# A minibinder against a YbhB/YbcL family protein

The target was a YbhB/YbcL family Raf kinase inhibitor-like protein from Haloarculaceae.

Target sequence: MRRRRLLMTGGAAFFTGISGCARTSGQSAANFNASSPAFSTNSELPTRFTCDGAGVSPPLVVENIPKPTAALAVAVEYDRGVINEPVLWTLWNVPTQNRIPADIPRTATVDSLDGARQGRRPGQPPGYNPPCPPAGKVYEHRFQVHALSEELTLKGGATHDTARDAIGNNVLASSRITVTYTRSAKTTEQE

Starting binder sequence: ETEIERLHRGFLEFVRRNRGSKAVRNGYLVKAAKALAEARRSRDPQTRQIYYRLAQIQLRKYLRQ

Predicted complex (target, then binder):
Amino acid sequence: MRRRRLLMTGGAAFFTGISGCARTSGQSAANFNASSPAFSTNSELPTRFTCDGAGVSPPLVVENIPKPTAALAVAVEYDRGVINEPVLWTLWNVPTQNRIPADIPRTATVDSLDGARQGRRPGQPPGYNPPCPPAGKVYEHRFQVHALSEELTLKGGATHDTARDAIGNNVLASSRITVTYTRSAKTTEQE
Amino acid sequence: ETEIERLHRGFLEFVRRNRGSKAVRNGYLVKAAKALAEARRSRDPQTRQIYYRLAQIQLRKYLRQ
């Protein structure tokens, strides 16, 4: 009926007709794209970027940055079956450039990225916390790049959770790379 | 008409009715109006969505101050 057609067509047409542009939580525009030269989405994360290797941050490539973007941000989260997903990395106020190098130093500010800032897990230095699931667990990890509408005033050294919230309030577009990592070691103390 | 076009028209009417008030002089409303103008000028749907998103961010900041 008219309401049925409007709801289905409106909902489907809005989602499909603007699916390349539909953003309900700052999800990506169809053109804005993040990738890594070191791995692909839906693949296993190379051990170099995990607790079983060097534990350094991976390189990222960003394409089609929207014109009104003031800065880029990165957030890495993983899904362990809870609503508030743990955050392993936050990096913000990155210049609007199409490459983010690997092995970002573990500092509150990153001079090589024009004073970009990093968050921290409590009790850890600022920067990238490598994925380290318990043996026998397979967590989905998401490397997300966000185009920010403005630079954030949040100082480096804030918690990753606080930084994720501040980033989320300013997202124009997002793109993510989803990976898994399975450990063969059994010495992980993570619950 | 799309939901985006309805929102744009409603926002433009709000700005027009409040011209010269403190609300219109507020930097967030000016940025939102400029973003909506860019959205309407853009032929590319994805670019239009980006500017509508920018306008929504600015409006949210205005409402929170």
């Amino acid at each position: 009926m008219r309401r049925r057609r409007l709801l289905m067509t409106g909902g489907a047409a809005f989602f499909t007709g603007i699916s390349g542009c539909a953003r309900t939580s700052g999800q990506s525009a169809a053109n804005f794209n993040a990738s890594s030269p070191a791995f692909s989405t839906n693949s296993e994360l190379p051990t170099r970027f995990t607790c079983d290797g060097a534990g350094v941050s991976p390189p990222l490539v960003v394409e089609n940055i929207p014109k009104p973007t003031a800065a880029l941000a990165v957030a890495v989260e993983y899904d362990r079956g809870v609503i508030n997903e743990p955050v392993l990395w936050t990096l913000w106020n990155v210049p609007t450039q199409n490459r983010i190098p690997a092995d970002i130093p573990r500092t509150a500010t990153v001079d090589s990225l024009d004073g970009a800032r990093q968050g921290r897990r409590p009790g850890q230095p600022p920067g990238y916390n490598p994925p380290c699931p318990p043996a026998g667990k397979v967590y989905e990890h998401r490397f997300q790049v966000h185009a920010l509408s403005e630079e954030l005033t949040l100082k480096g050294g804030a918690t990753h959770d606080t930084a994720r919230d501040a980033i989320g309030n300013n997202v124009l577009a997002s793109s993510r790379i989803t990976v898994t990592y399975t450990r063969s070691a059994k010495t992980t103390e993570q619950e | 008409e799309t939901e985006i076009e309805r929102l744009h028209r409603g926002f433009l009417e709000f700005v027009r009715r409040n011209r010269g008030s403190k609300a219109v002089r507020n930097g967030y409303l000016v940025k939102a109006a400029k973003a909506l103008a860019e959205a309407r000028r853009s032929r590319d749907p994805q670019t239009r969505q980006i500017y509508y998103r920018l306008a929504q961010i600015q409006l949210r900041k205005y409402l929170r101050q």

Nothing here was measured; every structure and outcome was a computational prediction.

## The binder's third helix and its partners

The first mutant changed the binder's leucine 12 to isoleucine and glutamine 46 to aspartate. Leu12, in helix 1, had no lasting target contact, while Gln46, in helix 3, lay against the target's Ala30 and hydrogen-bonded to its Asn31. The predicted effect on binding was neutral, so the starting design was kept. In a shifted pose, Asp46 still touched Ala30 but lacked the hydrogen bond, suggesting that the bond was dispensable.

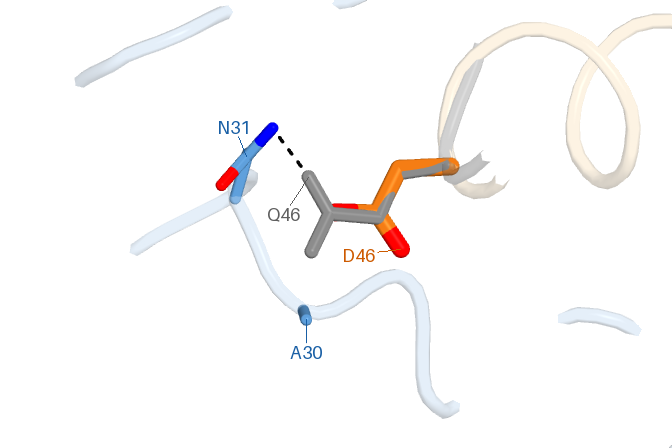
Glutamine 46 to aspartate, with the old side chain gray, the new one orange and the target's Ala30 and Asn31 blue. In every panel, a dashed line is a polar contact in that particular model; some don't hold up in repeat predictions, and the text doesn't count them.

Changing isoleucine 50 to valine shortened a side chain that rested on the target's loop residues Ala29, Pro66 and Pro68. The modelled complex was about as tight as with the best design so far. The binder moved, and Val50 lost Ala29 but kept the prolines, whose nonpolar rings probably suited either side chain.

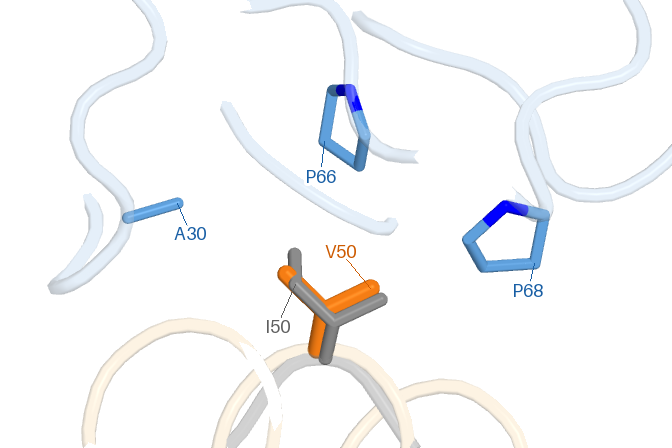
Isoleucine 50 to valine, with the target's Ala30, Pro66 and Pro68.

Next came arginine 53 to tyrosine. Arg53 had hydrogen-bonded to the target's backbone at Val171 and leaned on the neighboring Leu172. Introducing this replacement brought a steep decline in predicted binding. The pose changed, and Tyr53 only grazed the target's Ala29 and Leu172, perhaps because a rigid ring could not settle where the flexible arginine had.

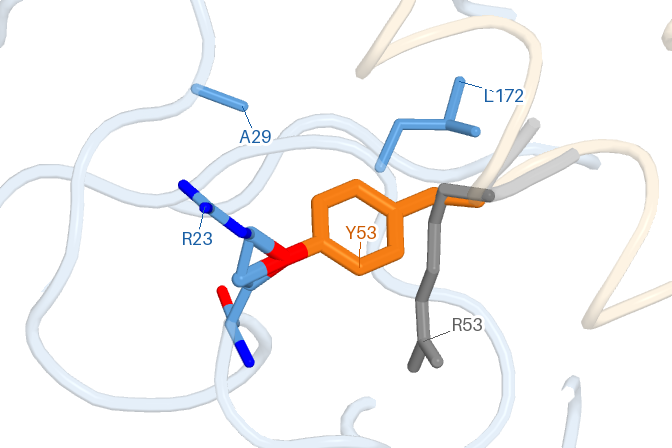
Arginine 53 to tyrosine, with the target's Arg23, Ala29 and Leu172.

Another mutant combined glutamine 46 to aspartate with isoleucine 50 to valine, altering the side chains facing the target's loops around Ala30 and Pro68. Computed affinity roughly matched that of the best design so far. Asp46 stayed on the target's Ala30 and Val50 on its Pro66 and Pro68, which apparently sufficed.

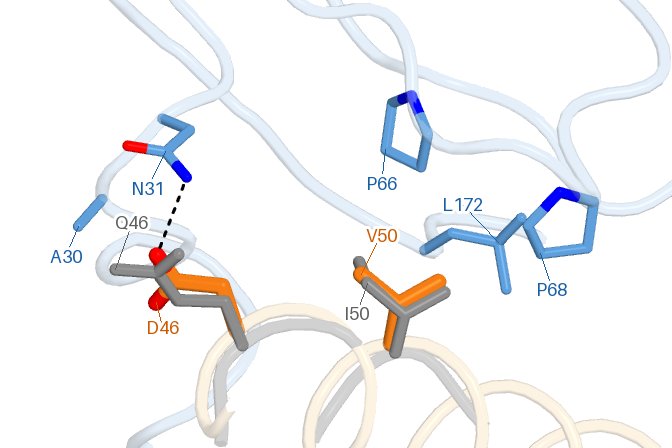
Glutamine 46 to aspartate and isoleucine 50 to valine, with the target's Ala30, Asn31, Pro66 and Pro68.

## Helix 1 and the length of helix 3

Leucine 12 to isoleucine was then tried alone, at a position without a regular target partner. Carrying it, the binder was predicted to bind like the best design so far. Ile12 found no partner either, so this exchange of similar hydrophobic residues probably mattered little here.

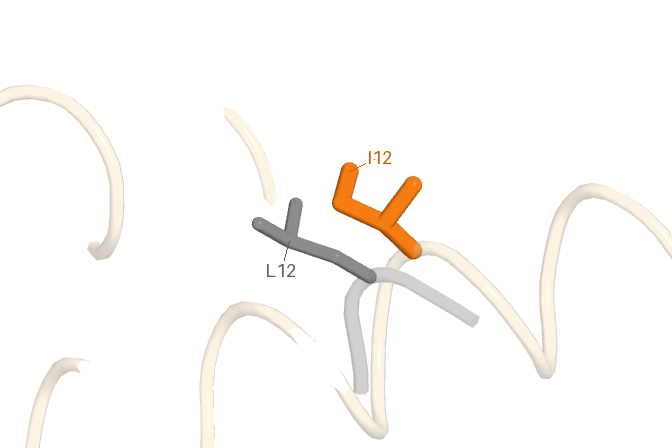
Leucine 12 to isoleucine, with no target residue near enough to draw.

Glutamate 3 to leucine, at a helix 1 position not engaging the target, was paired with glutamine 46 to aspartate, beside the target's Ala30 and Asn31. In the prediction, this mutant performed on par with the best design so far. Leu3 remained unengaged and Asp46 kept Ala30, again implying little need for the hydrogen bond.

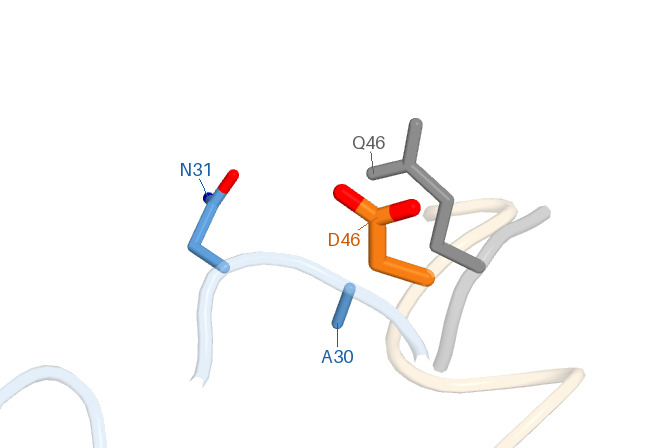
Glutamine 46 to aspartate, with the target's Ala30 and Asn31.

Farther along helix 3, isoleucine 57 to alanine came with lysine 61 to alanine. Ile57 had rested against the target's Asn170, while Lys61 hydrogen-bonded to that residue and formed a salt bridge with the target's Glu150. The predicted effect on binding was severely detrimental. The binder could no longer be placed reliably. Alanine's methyl group presumably could not sustain these interactions, though this mutant did not separate the two replacements.

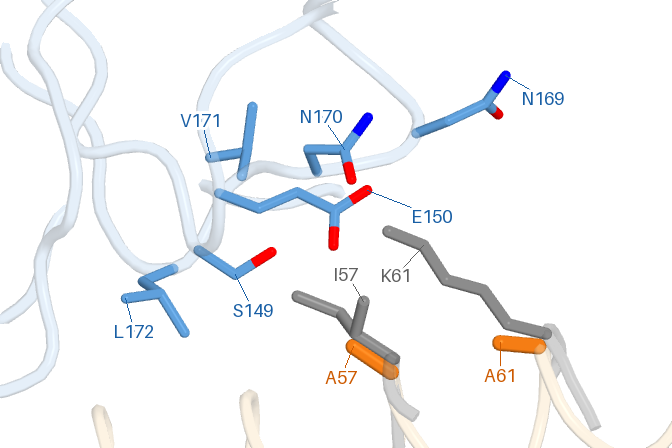
Isoleucine 57 and lysine 61 to alanine, laid onto the earlier pose by the target's Glu150 and Asn170.

The next mutant changed glutamate 3 to aspartate and arginine 53 to isoleucine. Only the arginine had gripped the target, at Val171 and Leu172. The complex was predicted to be about as tight as with the best design so far. In an altered pose, Asp3 stayed free, and Ile53 packed against Leu172 without the backbone hydrogen bond. Given tyrosine's poor showing, close aliphatic packing may have mattered more than that bond.

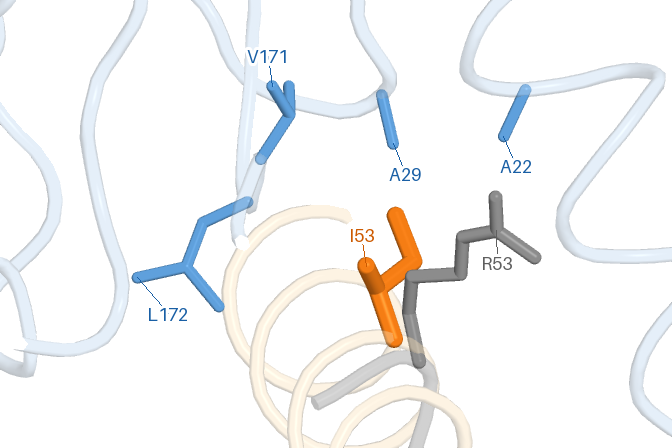
Arginine 53 to isoleucine, with the target's Ala22, Ala29, Val171 and Leu172.

Glutamine 46 to aspartate was also made alone, next to the target's Ala30 and Asn31. Introducing it gave no real shift in predicted binding. This time Asp46 hydrogen-bonded to Asn31 and let go of Ala30, so neither contact seemed essential by itself.

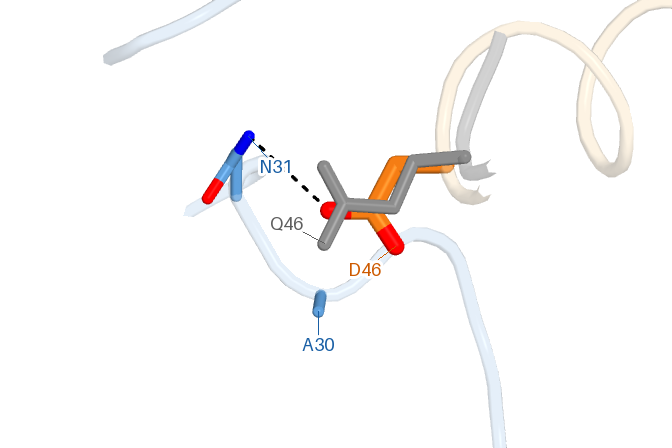
Glutamine 46 to aspartate alone, with the target's Ala30 and Asn31.

## The charged side chains of helix 3

Arginine 60 to methionine and arginine 64 to aspartate replaced residues that had only brushed the target's Asn169. Expected affinity stayed level with that of the best design so far. Met60 made no persistent contact and Asp64 just reached the target's Arg4. These positive charges were probably too peripheral to count for much.

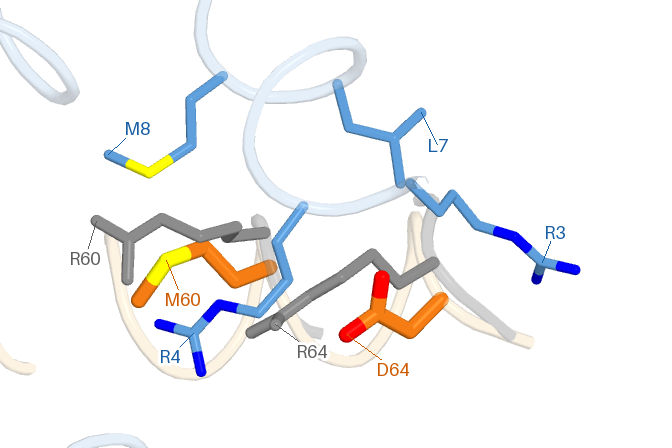
Arginine 60 to methionine and arginine 64 to aspartate, with the target's Arg3, Arg4, Leu7 and Met8.

Proline 45 to asparagine accompanied arginine 53 to glutamate. Pro45 had no settled partner, whereas Arg53 held the target's Val171 and Leu172. Carrying both replacements, the binder was predicted to bind far worse than the best design so far. No dependable pose emerged. Glutamate was the likelier cause, since a carboxylate suits neither a backbone carbonyl nor a leucine, but it was not tested alone.

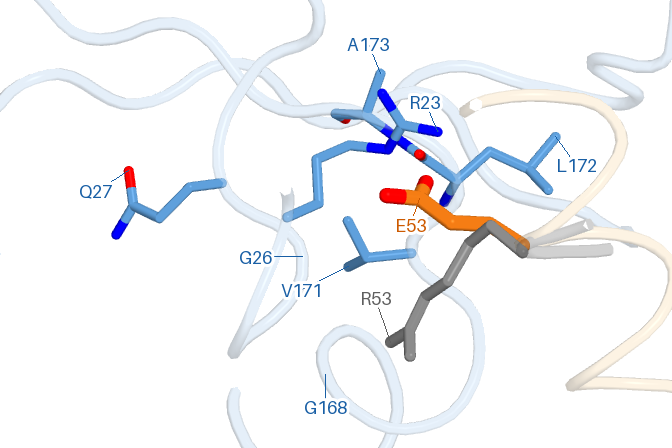
Arginine 53 to glutamate, laid onto the earlier pose by the target's Val171, Leu172 and Ala173.

Lysine 61 to asparagine altered only the partner of the target's Glu150 and Asn170. Against the target, this mutant was predicted to perform much worse than the best design so far, which was still the starting design. Its placement was too uncertain to assign contacts. Asparagine, like alanine, lacks lysine's reach and charge, so the salt bridge was probably a key anchor.

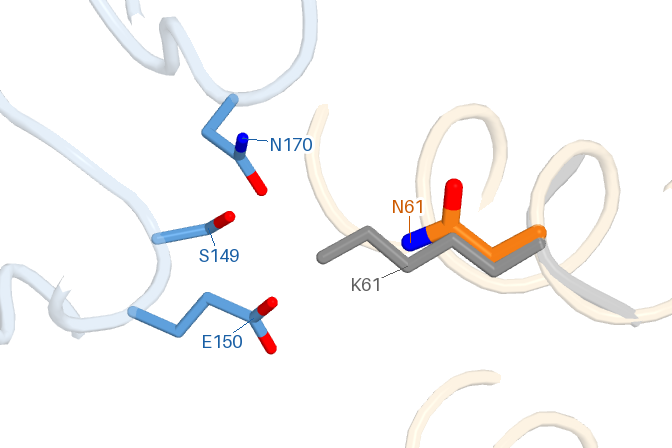
Lysine 61 to asparagine, laid onto the earlier pose by the target's Ser149, Glu150 and Asn170.

## Helix 2 and the helices on either side

Leucine 12 to isoleucine returned alongside lysine 31 to phenylalanine, in helix 2. Neither original residue had consistently touched the target. The predicted effect on binding was favorable, and this mutant became the best design so far.

The binder repositioned so that its Ile12 lay against the target's Glu150 and its Tyr28 hydrogen-bonded to the same residue. Its Glu5 and His8 met the target's Lys67 and Pro68, respectively, while its Leu54 left Pro68. Phe31 had no stable target contact. Since Ile12 alone had been neutral, Phe31 may have adjusted how the helices sat, by itself or together with Ile12, and so widened the interface.

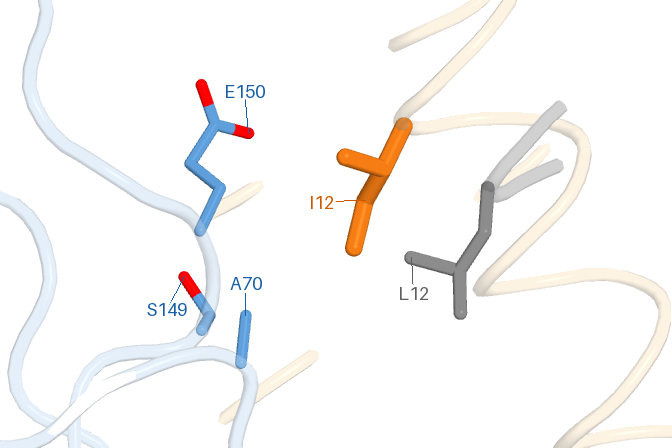
Leucine 12 to isoleucine, with the target's Ala70, Ser149 and Glu150.

With Ile12 and Phe31 retained, the next mutant added isoleucine 50 to leucine and arginine 53 to glycine. Ile50 had covered the target's Pro66 and Pro68, and Arg53 its Val171 and Leu172. The predicted complex was far looser than with the best design so far and had no trustworthy pose. Glycine offers no side chain for packing and tends to destabilize helices, which could explain the loss, although Leu50 may have contributed.

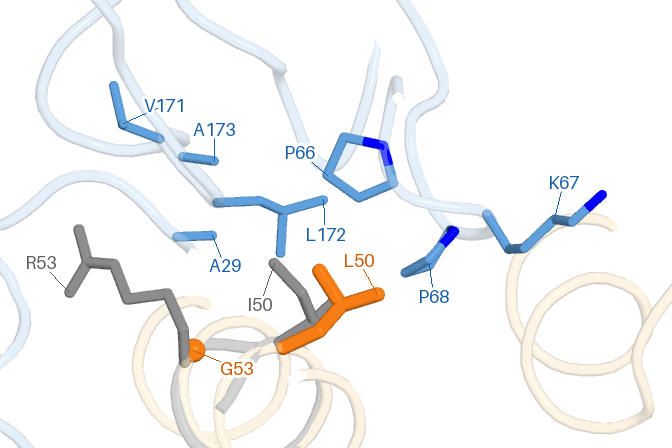
Isoleucine 50 to leucine and arginine 53 to glycine, laid onto the earlier pose by the target's Pro66, Pro68, Val171 and Leu172.

Alanine 32 to serine added a hydroxyl at a helix 2 position with no sustained target contact. Introducing it improved predicted binding over the best design so far, and it was carried forward. Ser32 gained no partner, and the binder's Arg64 lost a hydrogen bond to the target's Asn169, so the contacts did not explain the gain.

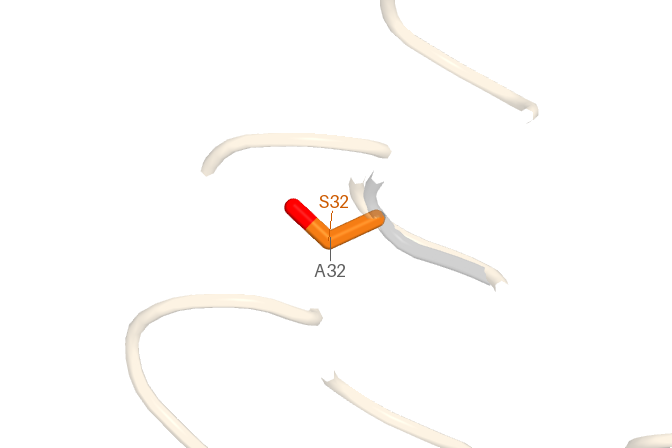
Alanine 32 to serine, with no target residue near enough to draw.

Valine 30 to proline changed another helix 2 residue that had not engaged the target. Computed affinity fell sharply relative to the best design so far. Pro30 did not engage it either, but the binder shifted, separating its Glu5, His8 and Arg19 from the target's Lys67, Pro68 and Thr153, respectively. Proline cannot donate a backbone hydrogen bond and probably distorted helix 2, displacing neighboring parts of the binder.

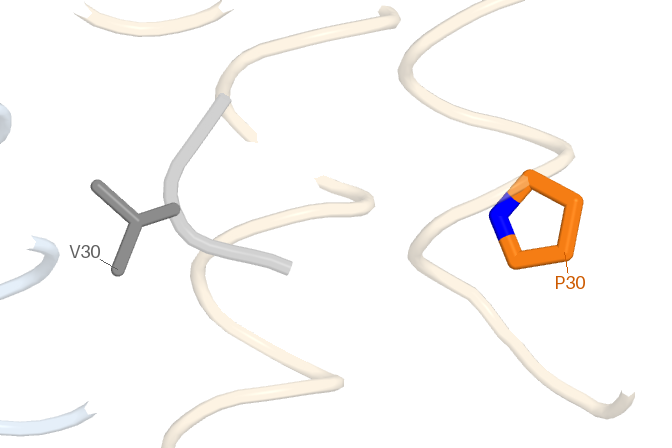
Valine 30 to proline, with no target residue near enough to draw.

## The whole interface

The best design overall carried leucine 12 to isoleucine, lysine 31 to phenylalanine and alanine 32 to serine. It was predicted to bind far better than the starting design, with a confidently modelled interface.

Final binder sequence: ETEIERLHRGFIEFVRRNRGSKAVRNGYLVFSAKALAEARRSRDPQTRQIYYRLAQIQLRKYLRQ

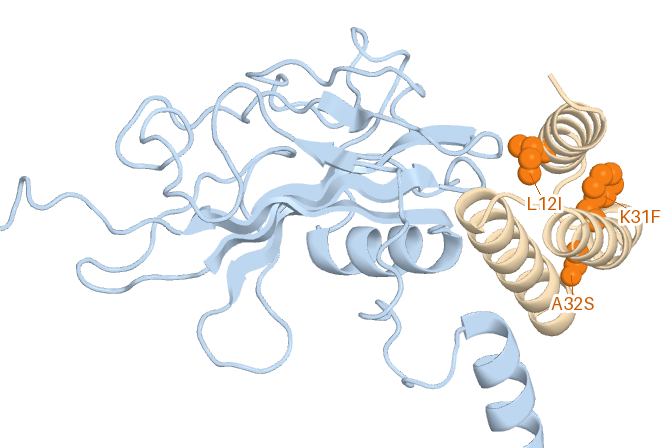
The final complex, with the target pale blue, the binder pale orange and the side chains that differ from the start as orange spheres.

The predictions favored an interface anchored by helix 3. Binder position 61 called for a long, positive side chain reaching the target's Glu150 and Asn170, and position 53 for one that packed against its Leu172, as arginine and isoleucine did. The binder's Ile50, Tyr51 and Leu54 covered the target's Pro68, and its Ile57 met the target's Asn170. Valine at 50, aspartate at 46 and loss of the arginines at 60 and 64 were tolerated.

The favored designs also drew in the other helices, setting the binder's His8 on the target's Pro68, and the binder's Ile12 and Tyr28 on the target's Glu150. In the final design, binder Arg16 formed a salt bridge with target Glu151, while any help from binder Phe31 and Ser32 appeared indirect. The predictions argued against a short, neutral residue at binder position 61, tyrosine at 53 and proline at 30, and, less certainly because they came with other replacements, against glutamate or glycine at 53.